Side-Chain Substitutions in a Nanobody Designed Against an Rrf2 Family Regulator

The target is an Rrf2 family transcriptional regulator from Bacteroidota, and the binder is a nanobody. Every structure and binding outcome described here is computed, not measured.

Target sequence: MNARFQIAVHILTLLYHANGEVYSSDFISGSVNANPALIRKELSNLRKHGLIESKEGKTGGYTLSKSAGLITLADIYNAVKPASPLGLAKNQPHPECLVGKQVNKHISVLYQDIDHNITQQLDSITLADFGKKFA

Starting nanobody: QVQLQESGGGLVQAGGSLRLSCAASGRGFSKFDMAWFRQTPGKEREFVAAIRAKNGSPLYADSVKGRLTISRGNAKNTVSLQMNVLKPDDTAVYYCAAILLLDGKVYYYWGQGTQVTVSS

Predicted starting complex, target first:
């Protein structure tokens, strides 16, 4: 899992414990203890994925967009995961190397299986289940 | 845009069973996440169970896991909640909800509610 996943989980856990109260980006940045610009970018991304909603006006800030029982850790992972979580080699194998050609093919399948397994494991855990551990 | 009507509530003894049903009218039933919430007097609505539109996966609150089963029939625009081994703590008004994400905003559409009362 990347650093964005842990940061996103932290943000959403704060909003879960807020019990519907609105938290500002400044408050969230302080609690996460991370660069405010990075936190604002992640909040925008989480809103785009339908996990939080913004409140405008004098009391601006954020809340969960739906019940924490309706949000899984897989939803969070999918909102922040990189395109290739394990990375890809930039080299191309020699054109006549049969091993090199087969390695690239099998690695692609392996990476898809790993991403699928991560997502399935995380889909069994709700934000509510996770957040209760901090009560 | 969508209208929901619950049925199947009533009085039941502890350990008994009930089956709640939610009938949806309006467009796009198959695109909604469907959920059941419940509410006791003086408290906010509490999540009970949901079934996702995209993959049909059910989600349950910890307090009801193993006793309640949510299902949906897209052909009949219905959502059901089978409730087994009922406890007095399950006494509440049960609400059906349709949930839609549109342009980054989440919308809830609520039914009228049906009373479930579990006597000891």
């Amino acid at each position: 899992m990347n650093a964005r996943f842990q940061i996103a989980v932290h943000i959403l856990t704060l909003l879960y414990h807020a019990n519907g109260e609105v938290y500002s980006s400044d408050f969230i940045s302080g609690s996460v203890n991370a660069n405010p610009a990075l936190i604002r970018k992640e909040l925008s991304n989480l809103r785009k994925h339908g996990l939080i909603e913004s409140k405008e006006g004098k009391t601006g800030g954020y809340t969960l967009s739906k019940s924490a029982g309706l949000i899984t850790l897989a939803d969070i992972y999918n909102a922040v995961k990189p395109a290739s979580p394990l990375g890809l080699a930039k080299n191309q194998p020699h054109p006549e190397c049969l091993v090199g050609k087969q390695v690239n093919k099998h690695i692609s399948v392996l990476y898809q299986d790993i991403d699928h397994n991560i997502t399935q494991q995380l889909d069994s855990i709700t934000l509510a289940d996770f957040g209760k551990k901090f009560a | 845009q969508v209208q929901l009507q619950e049925s199947g509530g009533g009085l039941v003894q502890a350990g008994g069973s009930l089956r709640l049903s939610c009938a949806a009218s309006g467009r796009g039933f198959s695109k909604f996440d469907m959920a059941w919430f419940r509410q006791t007097p003086g408290k906010e609505r509490e999540f009970v169970a949901a079934i996702r539109a995209k993959n049909g996966s059910p989600l349950y609150a910890d307090s009801v896991k193993g006793r309640l089963t949510i299902s949906r029939g897209n052909a009949k625009n219905t959502v059901s909640l089978q409730m087994n081994v009922l406890k007095p703590d399950d006494t509440a008004v049960y609400y059906c909800a349709a949930i839609l994400l549109l342009d980054g905003k989440v919308y809830y559409y609520w039914g009228q509610g049906t009373q479930v009362t579990v006597s000891s």

Numbering runs sequentially along each chain and follows no antibody scheme. In the starting model, the nanobody's F37 and F47 (framework), L59 (CDR2) and I99 (CDR3) gather around target L70. R52 in CDR2 forms a salt bridge with target D75, while framework residues D62 and K65 pair with target K132 and D129, respectively. CDR3 also lies against target G50 and the S65–S67 loop. Each design is built on and compared with the reference, the best design up to that point.

1. R52N/L59I alters CDR2, where R52 pairs with target D75 and L59 packs on target L70 and T72. The variant's predicted affinity decreases, and no reliable pose emerges. Losing the positive charge facing D75 is a plausible cause, but the substitutions are not separated here.

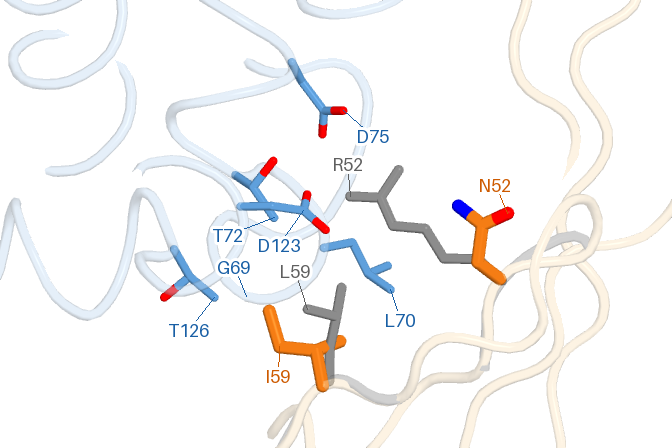
R52N/L59I laid onto the reference pose near target L70, T72 and D75, with old side chains gray, new ones orange and target residues blue. Only one of the repeated predictions is pictured each time, with dashes for its possible hydrogen bonds; the text goes by what most predictions agree on, which may be fewer bonds.

2. L59I/Y108H replaces the leucine on target L70 and T72, along with a CDR3 tyrosine that rests on target K66 and hydrogen-bonds to the S67 backbone. The pair is predicted to improve binding and becomes the reference. H108 stays on K66 but bonds to the S65 backbone, while I59 only grazes the target. The nanobody's R52 gains a hydrogen bond to target T72, and its K65 loses the bridge to D129. Histidine may fit the loop better, though neither substitution can be credited alone.

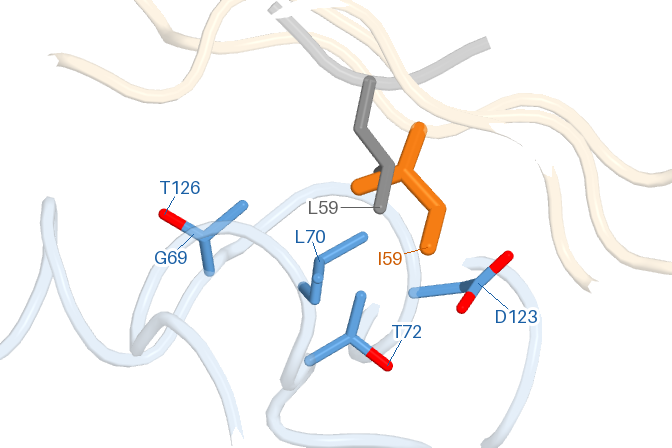
L59I beside target L70, T72 and T126.

3. G104E adds a side chain to a CDR3 position that only brushes target R47. Once it is made, the modelled interaction is strengthened, and the design becomes the reference. E104 forms a salt bridge with R47 and packs on target K48. The gain likely comes from placing a carboxylate against this basic stretch of helix.

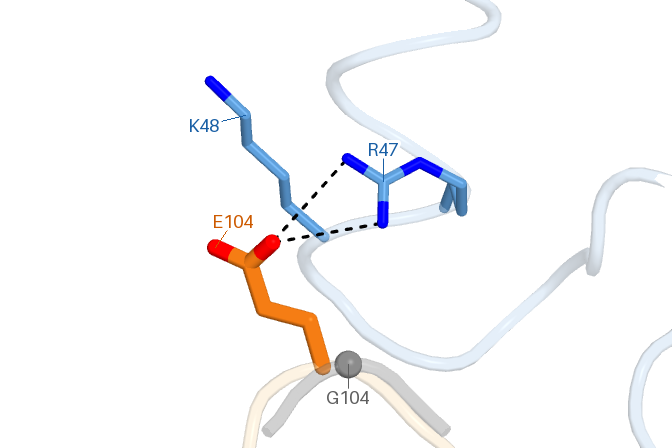
G104E beside target R47 and K48.

4. S57R lengthens a CDR2 residue in slight contact with target D123. Predicted affinity is maintained, and the reference stands. R57 merely skims target Q120 and D123 without forming a salt bridge, which may be why the added charge brings nothing.

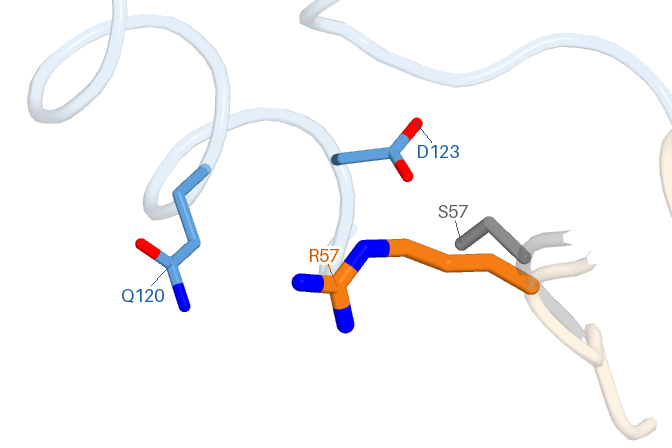
S57R beside target Q120 and D123.

5. R52Y/S57G/I59L changes three CDR2 residues. In the reference, R52 hydrogen-bonds to target T72 and pairs with D75 and D123, S57 grazes D123, and I59 packs on T72. The combination is expected to impair binding severely, leaves no dependable pose and is discarded. Tyrosine cannot replace arginine's charge between the aspartates, although glycine could also loosen the loop.

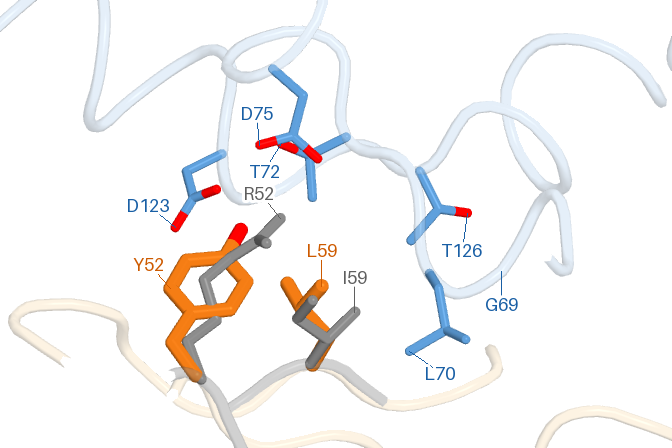
R52Y and I59L laid onto the reference pose near target L70, T72, D75 and D123.

6. I99F/H108N alters CDR3, where I99 packs on target L70 and H108 holds the target's S65 backbone and K66. Once both are made, the modelled interaction is badly undermined, with no convincing pose. Phenylalanine may crowd L70, or asparagine may offer K66 too little surface.

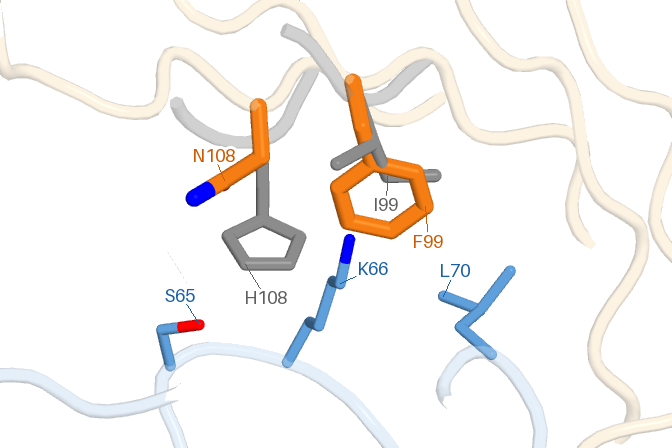
I99F/H108N laid onto the reference pose near target S65, K66 and L70.

7. R52N alone replaces the arginine that engages target T72, D75 and D123. Predicted affinity falls sharply, and the nanobody cannot be placed with confidence. This design isolates position 52: a short, neutral amide apparently lacks the charge and reach that the acidic patch requires.

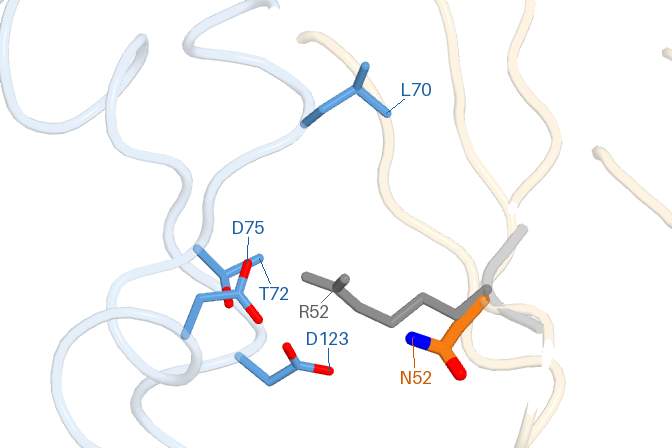
R52N laid onto the reference pose near target T72, D75 and D123.

8. A50E/R52S/L101H replaces the same arginine, a CDR2 alanine at the edge of target L70, and a CDR3 leucine lying on target G50. The set is predicted to weaken binding greatly and yields no reliable pose. Losing the charge at 52 could suffice, and a carboxylate beside hydrophobic L70 may add to the cost.

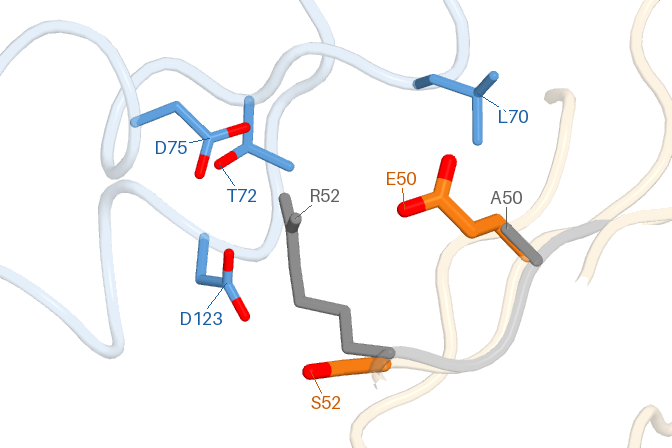
A50E and R52S laid onto the reference pose near target L70, D75 and D123.

9. R52K/I59L exchanges the arginine at target T72, D75 and D123 and the isoleucine on T72. Once these are made, the modelled interaction is strengthened, giving a new reference. K52 keeps the D75 bridge and hydrogen-bonds to the backbone of target L70. L59 packs across target L70, T72 and T126, although the nanobody's F37 loses contact with L70 in this model. Retained charge and broader packing at 59 likely work together.

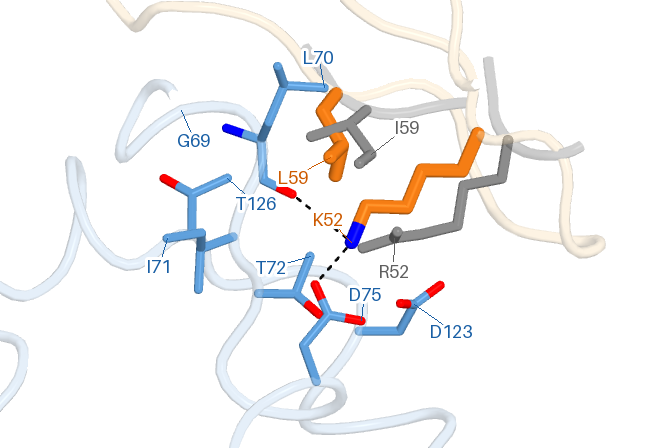
R52K/I59L beside target L70, T72, D75 and T126.

10. D103E lengthens a CDR3 residue that has no lasting contact with the target. Predicted affinity drops steeply, and no trustworthy pose remains. The contacts do not explain this; the aspartate may help shape the loop that presents the nanobody's E104.

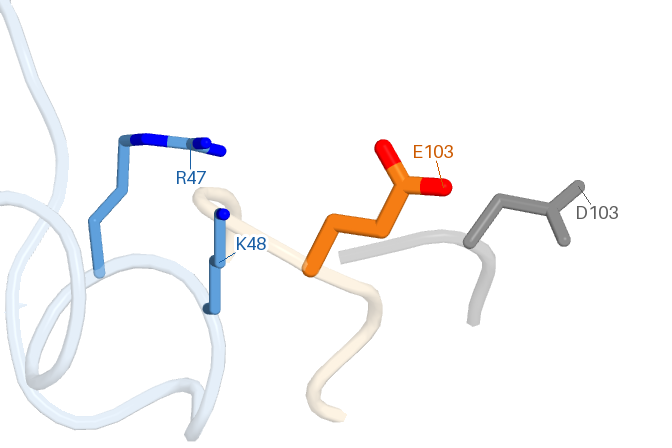
D103E laid onto the reference pose near target R47 and K48.

11. S57R/P58L/Y107H replaces the serine grazing target D123 and two residues, in CDR2 and CDR3, that make no consistent contact. The combination is expected to improve binding and becomes the reference. R57 now packs on D123 and forms a salt bridge with it, and the nanobody's N55 gains a hydrogen bond to the same aspartate. K52 comes near the like charge of target K66, while L58 and H107 still make no consistent contact. Since S57R was neutral in design 4, removing the proline or having lysine at 52 may help CDR2 settle against D123.

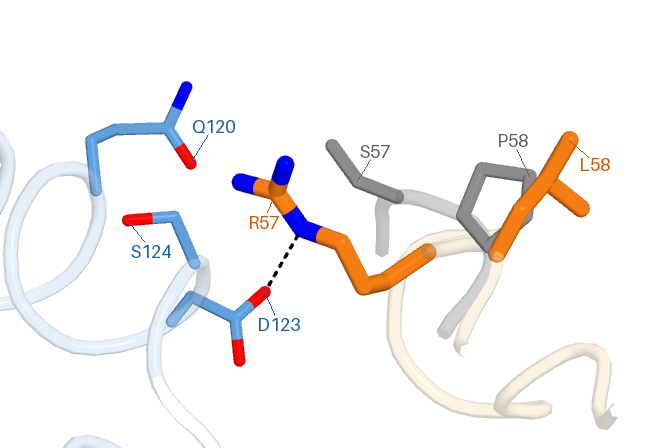
S57R and P58L near target Q120, D123 and S124.

12. K54S/L102R changes a CDR2 lysine that brushes target N78 and a CDR3 leucine with no stable contact. Once both are made, the modelled interaction is preserved, and the reference is unchanged. Neither new residue engages the target, suggesting that both positions are peripheral.

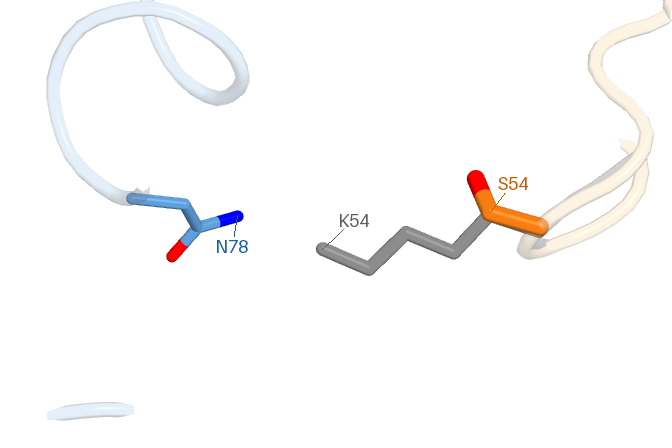
K54S near target N78.

13. R57K replaces the arginine that packs on and pairs with target D123. Predicted affinity is maintained, so the reference keeps its arginine. K57 packs on D123 without the salt bridge, which implies that the bridge itself is dispensable when a long, basic side chain remains.

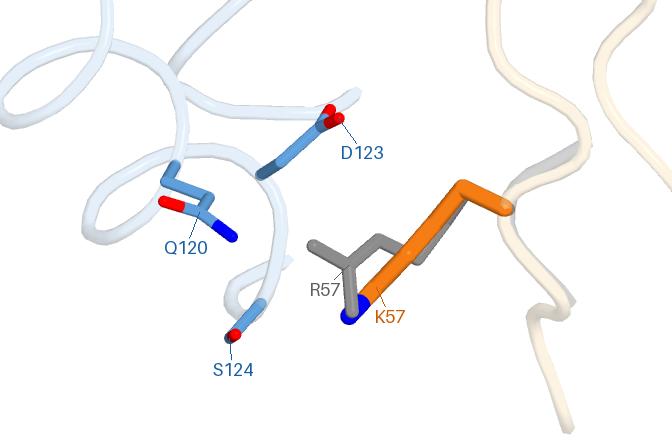
R57K beside target Q120, D123 and S124.

14. K52I/R57L replaces the lysine bound to target D75 and the L70 backbone, together with the arginine on target D123. The pair is predicted to impair binding severely, and no credible pose is found. Hydrocarbon side chains would leave both aspartates without these charged partners.

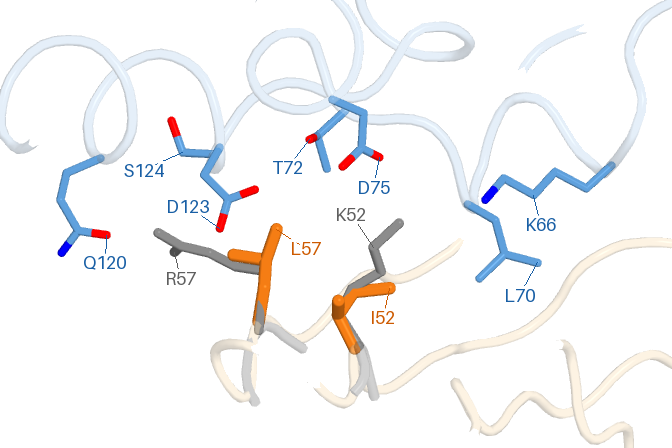
K52I/R57L laid onto the reference pose near target L70, D75 and D123.

15. K54L/L59N changes the lysine near target N78 and the leucine spanning target L70, T72 and T126. Once these are made, the modelled interaction is undermined. L54 makes no lasting contact, and N59 touches only T126. The nanobody's A50 leaves L70, and its R57 trades the D123 salt bridge for a bond to that residue's backbone and packing on target S124. As position 54 tolerated serine, lost hydrophobic packing at 59 is the likelier cause.

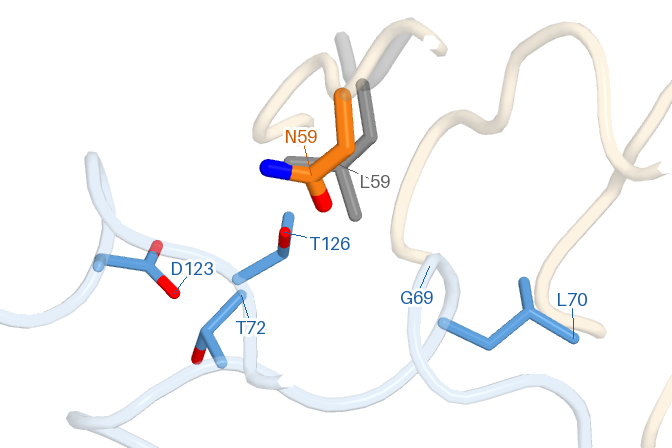
L59N beside target L70, T72 and T126.

16. K52L/L59E replaces the lysine paired with target D75 and the leucine over target L70, T72 and T126. Predicted affinity decreases greatly, with no reliable pose. The design puts a nonpolar group by an aspartate and a charge on a hydrophobic surface, and either mismatch could be responsible.

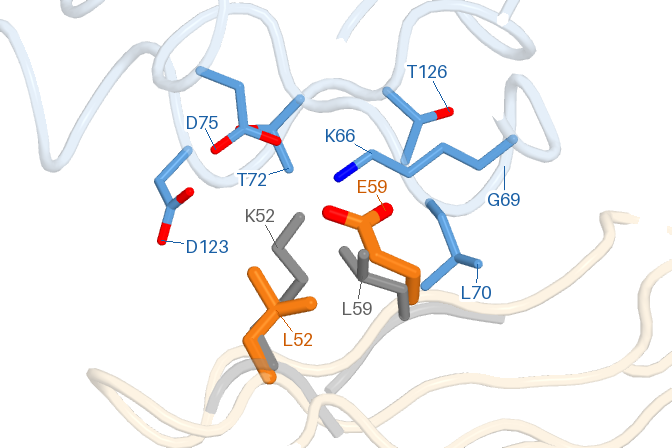
K52L/L59E laid onto the reference pose near target L70, T72, D75 and T126.

17. D33I/N55K/V106S alters all three CDRs: D33 grazes target K66, N55 hydrogen-bonds to target D123, and V106 packs on target G50 and S65. The set is expected to damage binding heavily and gives no dependable pose. The cause could be the lost acid near K66, the altered bonding at D123 or the smaller, polar side chain at 106.

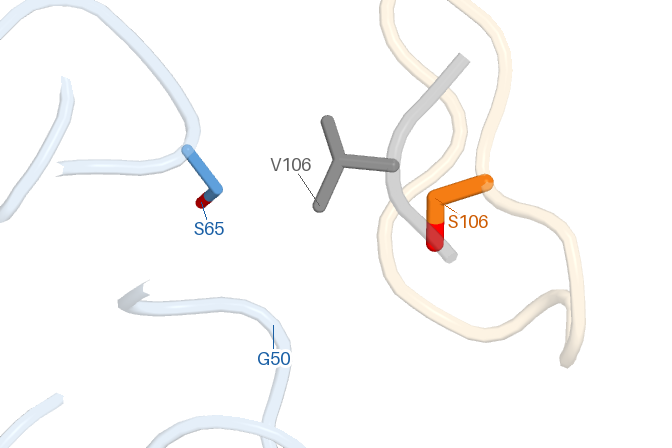
V106S laid onto the reference pose near target G50 and S65.

18. K54Y puts an aromatic ring in place of the lysine brushing target N78. Once it is made, the modelled interaction is preserved, and the reference stands. Y54 hydrogen-bonds to target D123, while the nanobody's K65 loses its bridge to target D129. These changes may cancel, or the new bond may simply add little.

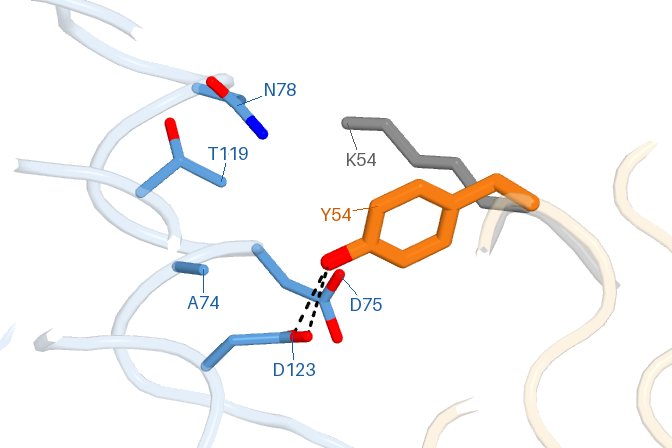
K54Y near target D75, N78 and D123.

The best design overall is design 11, which carries R52K/S57R/P58L/G104E/Y107H/Y108H relative to the start. Its interface is modelled with confidence, and it is predicted to bind far better than the starting nanobody.

Final nanobody: QVQLQESGGGLVQAGGSLRLSCAASGRGFSKFDMAWFRQTPGKEREFVAAIKAKNGRLLYADSVKGRLTISRGNAKNTVSLQMNVLKPDDTAVYYCAAILLLDEKVHHYWGQGTQVTVSS

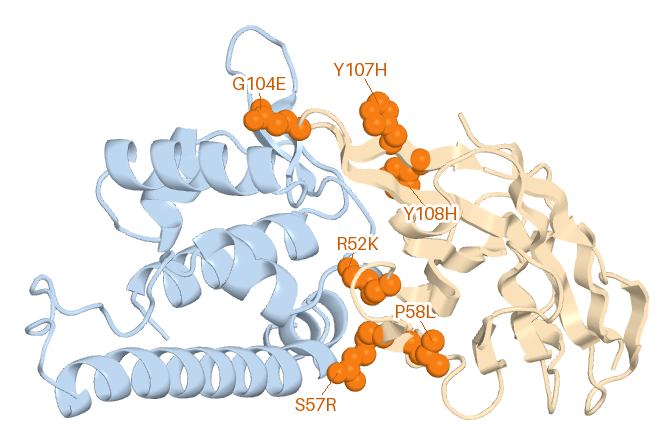
The final complex, with the target pale blue, the nanobody pale orange and the side chains that differ from the start as orange spheres.

The predictions favor a hydrophobic cover over target L70, supplied by the nanobody's F37, F47, A50, L59 and I99. Leucine or isoleucine serves at 59, whereas designs with a polar or acidic residue there fare worse. Most clearly, the predictions favor lysine or arginine at binder position 52, facing target D75: every design with a neutral residue there loses its pose.

Around this core, the models favor glutamate at binder position 104 against target R47 and K48. The best design also sets N55 and a long, basic residue at 57 against target D123, L101 and V106 against target G50, and H108 against K66, and it keeps the framework salt bridges to target D129 and K132. Binder position 54 appears tolerant. The changes to avoid are removing the charge at 52, placing polar groups over target L70, and lengthening the nanobody's D103, which is predicted to matter despite making no steady contact.